# Redesigning a minibinder against a nuclear transport factor 2 family protein

The target was a nuclear transport factor 2 family protein from Microbacteriaceae, or possibly one domain of it.

Target sequence: MPSLIEIAQRLDRVESILAIQRLSADYCRGADRRDLDVFLSVWSPAAVWKVSEDLEFTGREQIAAAIGEQWRFLSRAFHWTSNAAIDLSGEIGSGRFDVDGEVQLLDGSWFAIAGEYLDSYVRVDDKWLISSRTALIYSQRPVLEAERISP

Starting design, an 85-residue minibinder: DEEEEEERAAEASNLKRLLKLLFRLFFNEPFDDIDAFARRILRVEGVDSDDVFDEIEDMLRGRDPDMTPEEFLDELIERLEERRR

Co-folded model of the target and the binder:
């Protein structure tokens, strides 16, 4: 029979995995709905957001500036994460998600994207945060008959 | 002075990061001569970083999808030089 300590540890692991999945959901919602407070809330203070092999942003100030530029130079974006695989070890973790989404460029054209997020997580004051996220885009394909969608 | 040089270096660094992001998003190809392009843009007198970003934004709204990164940069420089006159 599991002890109360074993039950608490199992519950903590389940709650941690759910919280990390919420981080990825808030990342997408913050980015897509242009909610800076929600977007910044997912990052640890010294987090690294790596958007390509030679382009990364460190810390919340750089990340805020980067997402602001993304918002300026993309008309719309919608994306989703799925298929989380999360491994926890004490107060740190690693994980990955599949990414699916669509972006509208400033010229009005739409592209479908598919990719992956490779993540590291840290627990600070009993809150899980993303300490690094590497975005890997595997495909960008035009959406030739993009619909006009009412807001 | 030292404060002015630090501010200029930060502007150059931010411009390079923006160009890398734009080339990845809009041209779907790496661009190896980013430093040279950033230097060309920053040498245009009488034009600040807001002017640069405004012109980039305007050009992307009317972008010819067959335009190369070099053609994009040449057009940008031409527009910036017209603004300072």
């Amino acid at each position: 029979m599991p002890s109360l300590i074993e039950i608490a540890q199992r519950l903590d692991r389940v709650e941690s995995i759910l919280a990390i999945q919420r981080l990825s959901a808030d990342y997408c919602r913050g980015a897509d709905r242009r909610d800076l407070d929600v977007f910044l809330s997912v990052w640890s203070p010294a987090a690294v957001w790596k958007v390509s092999e030679d382009l990364e942003f460190t810390g919340r100030e750089q990340i805020a500036a980067a997402i602001g530029e993304q918002w300026r130079f993309l008309s719309r974006a919608f994306h989703w994460t799925s298929n989380a695989a999360i491994d926890l070890s004490g107060e740190i973790g690693s994980g990955r998600f599949d990414v699916d989404g669509e972006v509208q460029l400033l010229d009005g054209s739409w592209f479908a994207i598919a990719g992956e997020y490779l993540d590291s997580y840290v627990r600070v004051d009993d809150k899980w945060l993303i300490s690094s996220r590497t975005a890997l885009i595997y495909s960008q394909r035009p959406v030739l008959e993009a619909e006009r969608i009412s807001p | 002075d030292e404060e002015e040089e630090e501010e200029r270096a930060a502007e150059a660094s931010n411009l390079k990061r923006l160009l890398k992001l734009l080339f990845r998003l809009f041209f779907n190809e790496p661009f190896d001569d980013i430093d040279a392009f950033a230097r060309r843009i920053l040498r245009v007198e009488g034009v600040d970083s807001d002017d640069v970003f405004d012109e980039i934004e305007d050009m992307l709204r009317g972008r010819d999808p067959d335009m190369t990164p070099e053609e994009f940069l040449d057009e940008l420089i031409e527009r910036l030089e017209e603004r300072r006159r």

The target's site included a helix bearing Glu69, Arg72 and Phe73, strand residues such as Ser52, Leu55, Phe57 and Leu105, and loop residues such as Leu74, Leu106 and Asp107. The binder met this mixture of nonpolar and charged groups with its first and third helices. All structures and binding outcomes here were predicted by a model, and none was measured in an experiment.

Each mutant was made from the best design so far and compared with it. Replacements always refer to binder residues.

1. Asp54Leu and Glu57Asp, both in the third helix, were disfavored by the calculation. The original acids each formed a salt bridge with target Arg72, and binder Glu57 also lay against target Phe73. Leucine has no charge and aspartate has less reach than glutamate, so the pairing may have suffered, though the mutant could not be placed reliably on the target.

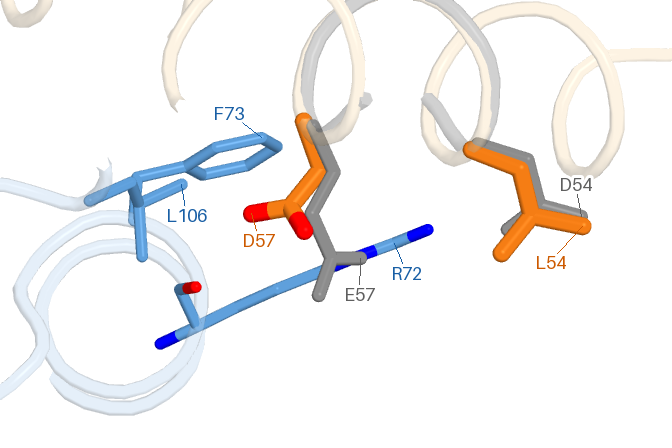
Glu57Asp and Asp54Leu overlaid on the earlier design's pose near target Arg72 and Phe73, with old side chains gray, new ones orange and target residues blue. Each close-up shows one of several predicted models, with close polar atoms joined by dashes; the text follows the consensus of the predictions, so the two can differ.

2. The calculation disfavored the combination of Lys20Ser, Arg24Phe, Phe26Leu and Glu57Tyr, leaving the starting design in place. Binder Lys20 had touched target Asp54, binder Arg24 had grazed the strands around target Ser52, and binder Phe26 had rested on target Phe73 and Leu105. No dependable pose emerged. Losing the ring at 26 or the charge at 57 could have contributed.

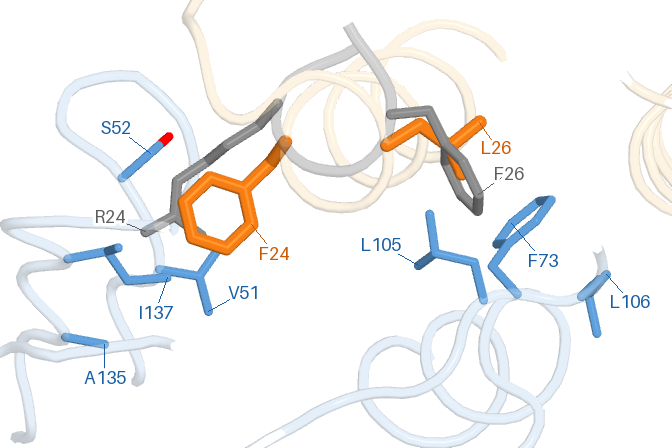
Arg24Phe and Phe26Leu with target Val51, Ser52, Phe73, Leu105 and Ile137.

3. Phe26Tyr with Asp50Glu was strongly favored and became the best design so far. In the first helix, tyrosine kept the contact with target Leu105, added Leu106, and hydrogen bonded to the target backbone at Phe73 and Leu106. Its hydroxyl offers a polar tip that phenylalanine lacks. In the third helix, aspartate had only skimmed target Arg72, whereas the longer glutamate formed a salt bridge. Either replacement, or both, could account for the gain.

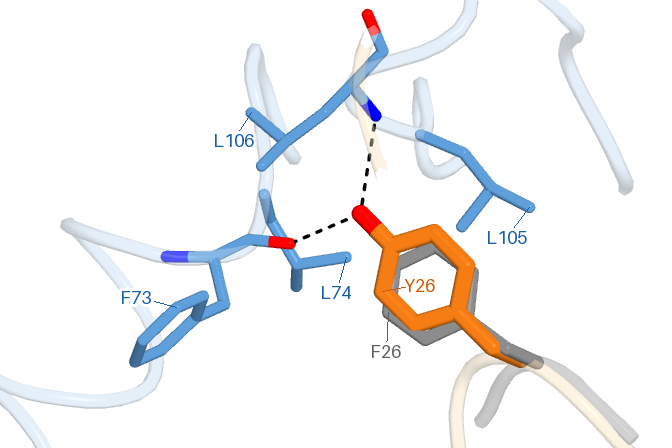
Phe26Tyr with target Phe73, Leu74, Leu105 and Leu106.

4. Asn28Gly together with Phe53Arg was strongly disfavored. Binder Asn28, in a loop, had scarcely reached target Gln140, while binder Phe53 had leaned on target Arg72 and Phe73. The mutant's position was uncertain, but a new arginine might have repelled target Arg72, and glycine might have loosened the loop.

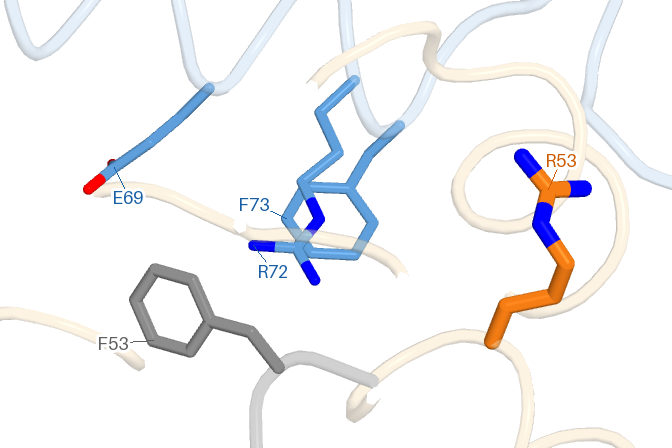
Phe53Arg overlaid on the earlier design's pose, with target Glu69, Arg72 and Phe73.

5. A mutant carrying Lys20Asn, Tyr26Phe, Glu57Arg and Arg61Asn was heavily disfavored. Binder Lys20 had hydrogen bonded to the backbone of target Asp54, and binder Arg61 had touched target Leu106. The replacements shortened both, removed the hydroxyl at 26 and reversed a charge facing target Arg72. All were plausible costs, with no trustworthy pose to distinguish them.

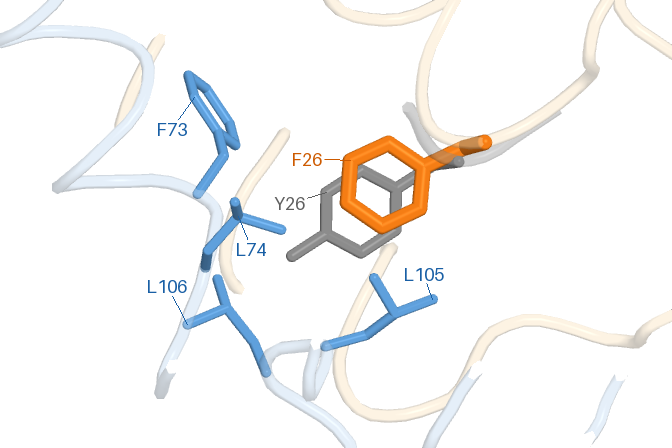
Tyr26Phe beside target Phe73, Leu74, Leu105 and Leu106.

6. Tyr26Met and Leu60Tyr were disfavored by a wide margin. Methionine lost the tyrosine's hydrogen bonds and found no lasting partner, while binder Tyr60 met target Leu106 as leucine had. Binder Leu18 also traded target Phe73 for Ala65, Ala66 and Glu69, and binder Lys20 left target Asp54, suggesting that the first helix had shifted.

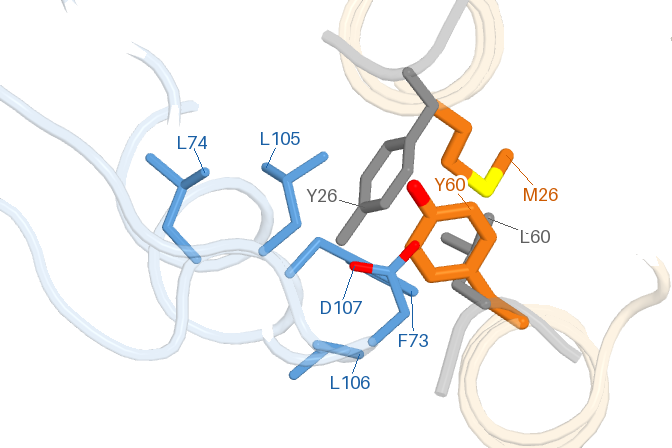
Leu60Tyr and Tyr26Met with target Phe73, Leu105, Leu106 and Asp107.

7. Arg17Lys paired with Glu57Ala was disfavored. In the first helix, lysine preserved the contacts with target Leu55 and Phe57 and added a hydrogen bond to target Gln62. Alanine still touched target Phe73, now joined by binder Leu60, but could not pair with target Arg72. That missing salt bridge seemed the likelier cost.

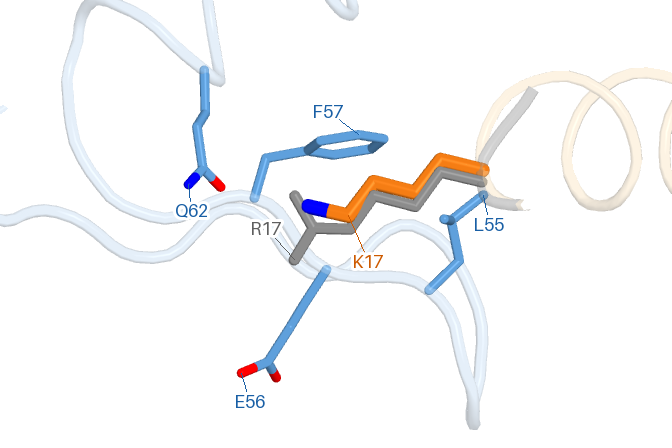
Arg17Lys with target Leu55, Glu56, Phe57 and Gln62.

8. The calculation strongly disfavored Tyr26Phe with Glu50Arg. Phenylalanine lay against target Phe73 and Leu105 without the backbone hydrogen bonds, and arginine made no stable contact where glutamate had paired with target Arg72. Binder Phe53 also exchanged its packing on target Arg72 and Phe73 for a backbone hydrogen bond to that arginine. Both polar gains of mutant 3 were gone, which probably explained the decline.

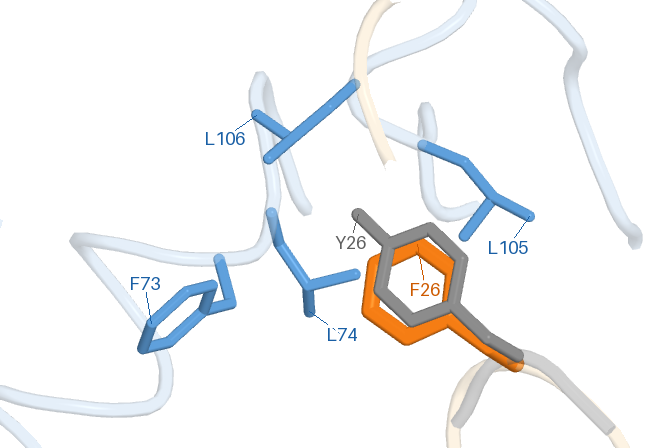
Tyr26Phe among target Phe73, Leu74, Leu105 and Leu106.

9. Tyr26Met combined with Arg63Asn was strongly disfavored. Methionine again failed to settle on the target. In a binder loop, Arg63 had formed a salt bridge with target Asp107, which the short, neutral asparagine hardly reached. Binder Leu18 also moved from target Phe73 to Glu69. Losing polar links at both positions was the likely trouble.

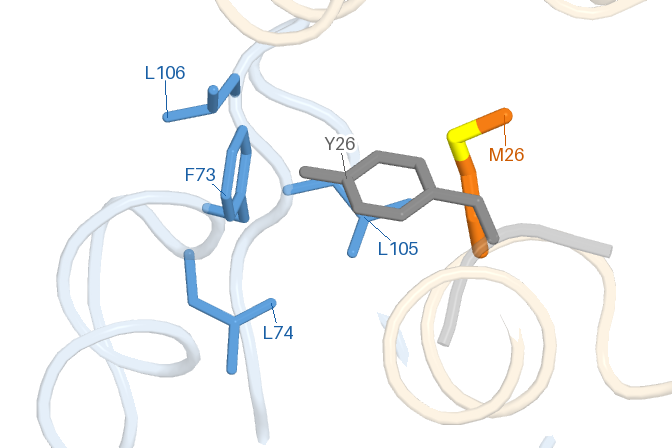
Tyr26Met with target Phe73, Leu74, Leu105 and Leu106.

10. With Tyr26Asn and Arg63Val, the design was heavily disfavored. Asparagine only brushed target Leu105, valine only brushed target Asp107, and binder Lys20 lost its hydrogen bond. Although asparagine can form hydrogen bonds, it was apparently too short to reach the backbone groups that tyrosine had used.

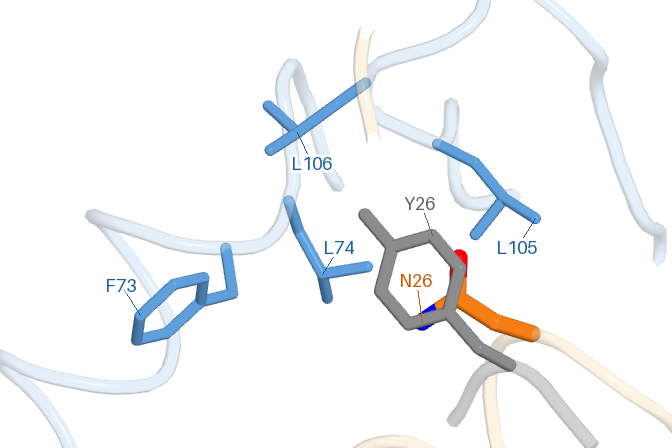
Tyr26Asn with target Phe73, Leu74, Leu105 and Leu106.

11. Ile56Phe and Glu57Asn, neighbors in the third helix, were strongly disfavored. Both original residues had touched target Phe73, and the glutamate had paired with target Arg72. The model gave no reliable arrangement, so crowding by the new ring and loss of the charge remained only possible explanations.

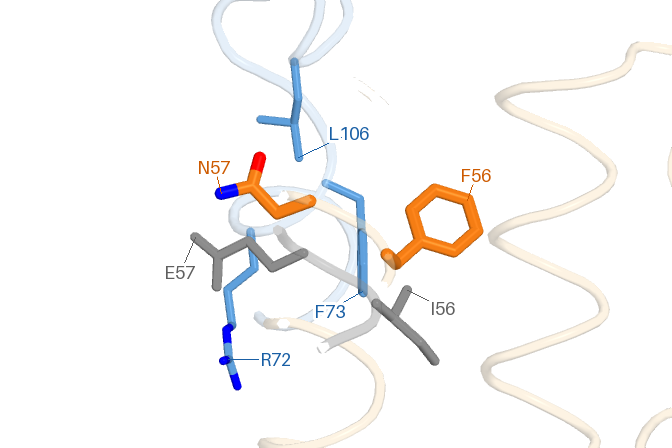
Glu57Asn and Ile56Phe with target Arg72, Phe73 and Leu106.

12. Arg17Asn, Arg24Ile, Val52Ile and Glu81Arg were together favored, and all four were carried into the new best design so far. Asparagine kept target Leu55 but let go of Phe57, and binder Ile24 lay on target Ser52 as arginine had. Binder positions 52 and 81 made no persistent target contact before or after. Elsewhere, binder Leu21 gained target Glu69 and binder Leu60 gained target Phe73. The helices may have seated better, but contacts at the replaced positions did not explain the improvement.

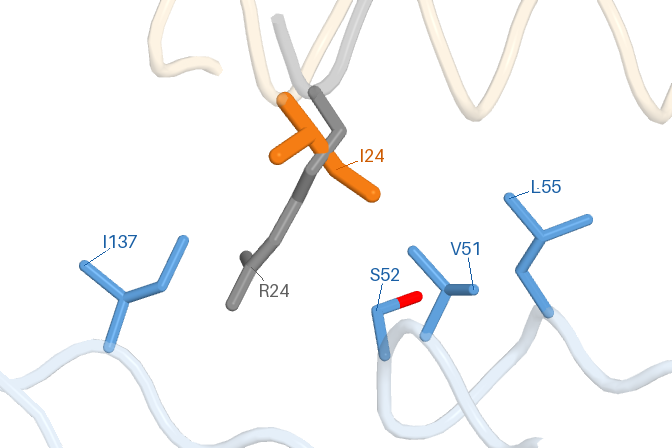
Arg24Ile with target Val51, Ser52, Leu55 and Ile137.

13. The set of Leu18Tyr, Asp54Gly, Leu60Phe and Arg63Ile was strongly disfavored. Binder residue 18 left target Phe73 for Ala65 and Glu69. Glycine and isoleucine gave up salt bridges to target Arg72 and Asp107, respectively. Binder Phe60 kept leucine's nonpolar partners but lost its backbone hydrogen bond to target Asp107. Binder Leu21 and Phe53 also shed contacts, so the damage was probably spread across the interface.

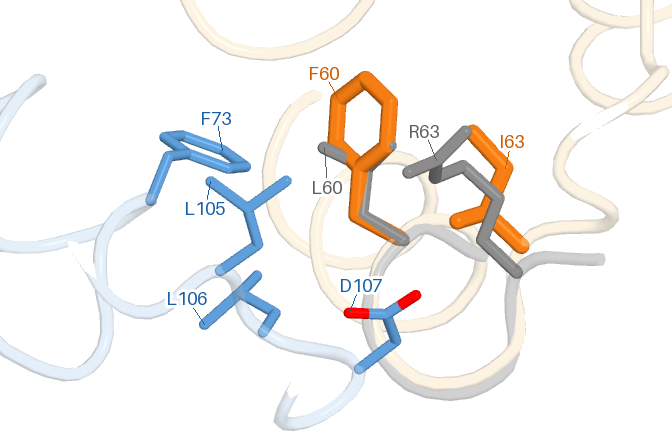
Leu60Phe and Arg63Ile with target Phe73, Leu105, Leu106 and Asp107.

14. Leu18Lys with Leu60Glu was disfavored by a large margin. Both leucines had rested on target Phe73, and binder Leu60 had also covered target Leu106. The mutant had no well-defined pose. Charged groups are costly to pull out of water and press against nonpolar side chains, which offered a likely reason.

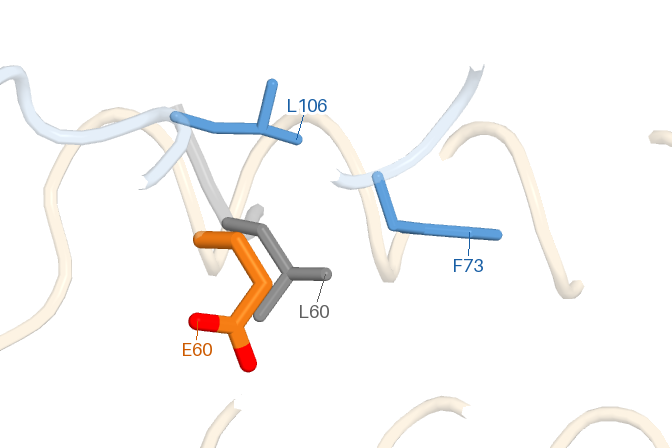
Leu60Glu with target Phe73 and Leu106.

15. Phe53Ala and Asp54Glu left the prediction about level and were not carried forward. Alanine made only glancing contact with target Arg72 and Phe73, where the ring had packed. Glutamate did not keep aspartate's salt bridge to target Arg72, and binder Leu60 lost its backbone hydrogen bond. These losses did not explain the even result, and suggested that some modelled contacts were dispensable.

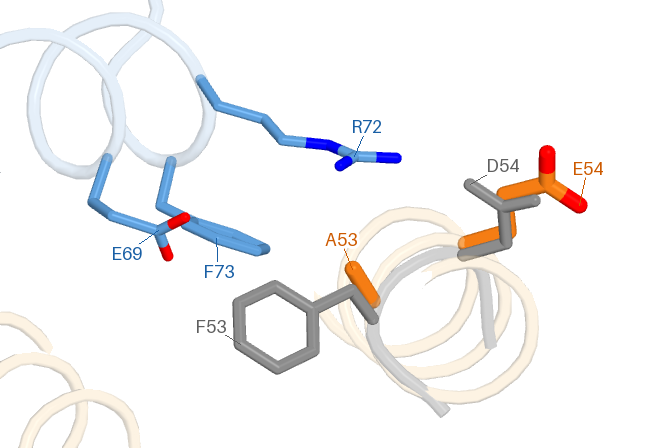
Phe53Ala and Asp54Glu with target Glu69, Arg72 and Phe73.

16. The calculation strongly disfavored Leu18Glu, Leu21Phe, Glu50Phe and Glu57Leu. Binder residue 18, formerly on target Phe73, now put a negative charge near target Glu69. Binder Leu21 had touched target Glu69 and Gln70, and the new ring spread over target Leu55, Phe57, Ala66, Glu69 and Phe73. However, binder positions 50 and 57 lost their salt bridges to target Arg72, as did the binder's unchanged Asp54. The broader packing apparently could not offset the electrostatic cost.

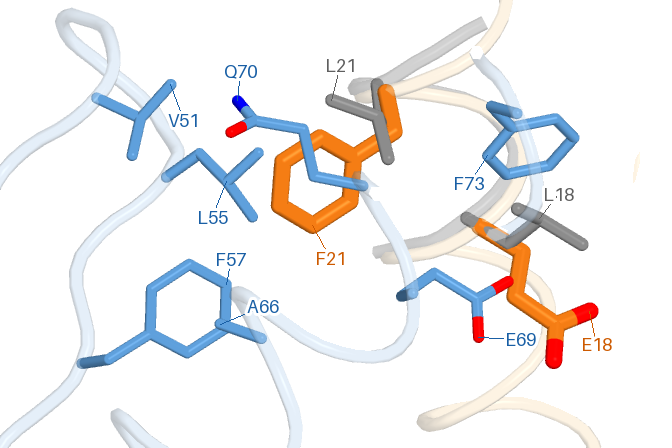
Leu21Phe and Leu18Glu with target Leu55, Phe57, Ala66, Glu69 and Phe73.

The best design overall was mutant 12, which the calculation strongly favored over the start. It carried Phe26Tyr and Asp50Glu from mutant 3, plus Arg17Asn, Arg24Ile, Val52Ile and Glu81Arg.

Final sequence: DEEEEEERAAEASNLKNLLKLLFILYFNEPFDDIDAFARRILRVEGVDSEDIFDEIEDMLRGRDPDMTPEEFLDELIERLRERRR

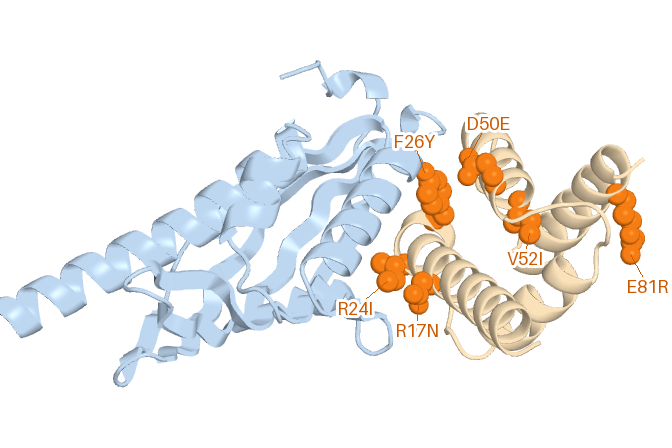
The final complex, with the target pale blue, the binder pale orange and side chains that differ from the start as orange spheres.

For this target, the predictions favored a nonpolar surface around target Phe73, bordered by well-placed polar groups. Binder Leu18, Leu22, Ile56 and Leu60 supplied that surface. Mutants with charges at 18 or 60, or aromatic rings at 18, 56 or 60, were disfavored, making aliphatic side chains the safer choice. At binder position 26, the predictions favored tyrosine, which combined packing on target Leu105 with hydrogen bonds to the target backbone. Every mutant that exchanged it for phenylalanine, methionine or asparagine fared far worse.

The predictions also favored glutamates at binder positions 50 and 57, facing target Arg72, and arginine at 63, facing target Asp107. They argued against removing those charges, or placing a positive residue near target Arg72 or a negative one near target Glu69. Binder positions 17, 24, 53 and 54 tolerated some replacements. Because every mutant combined several replacements, these preferences rested on patterns across mutants, with no position tested alone.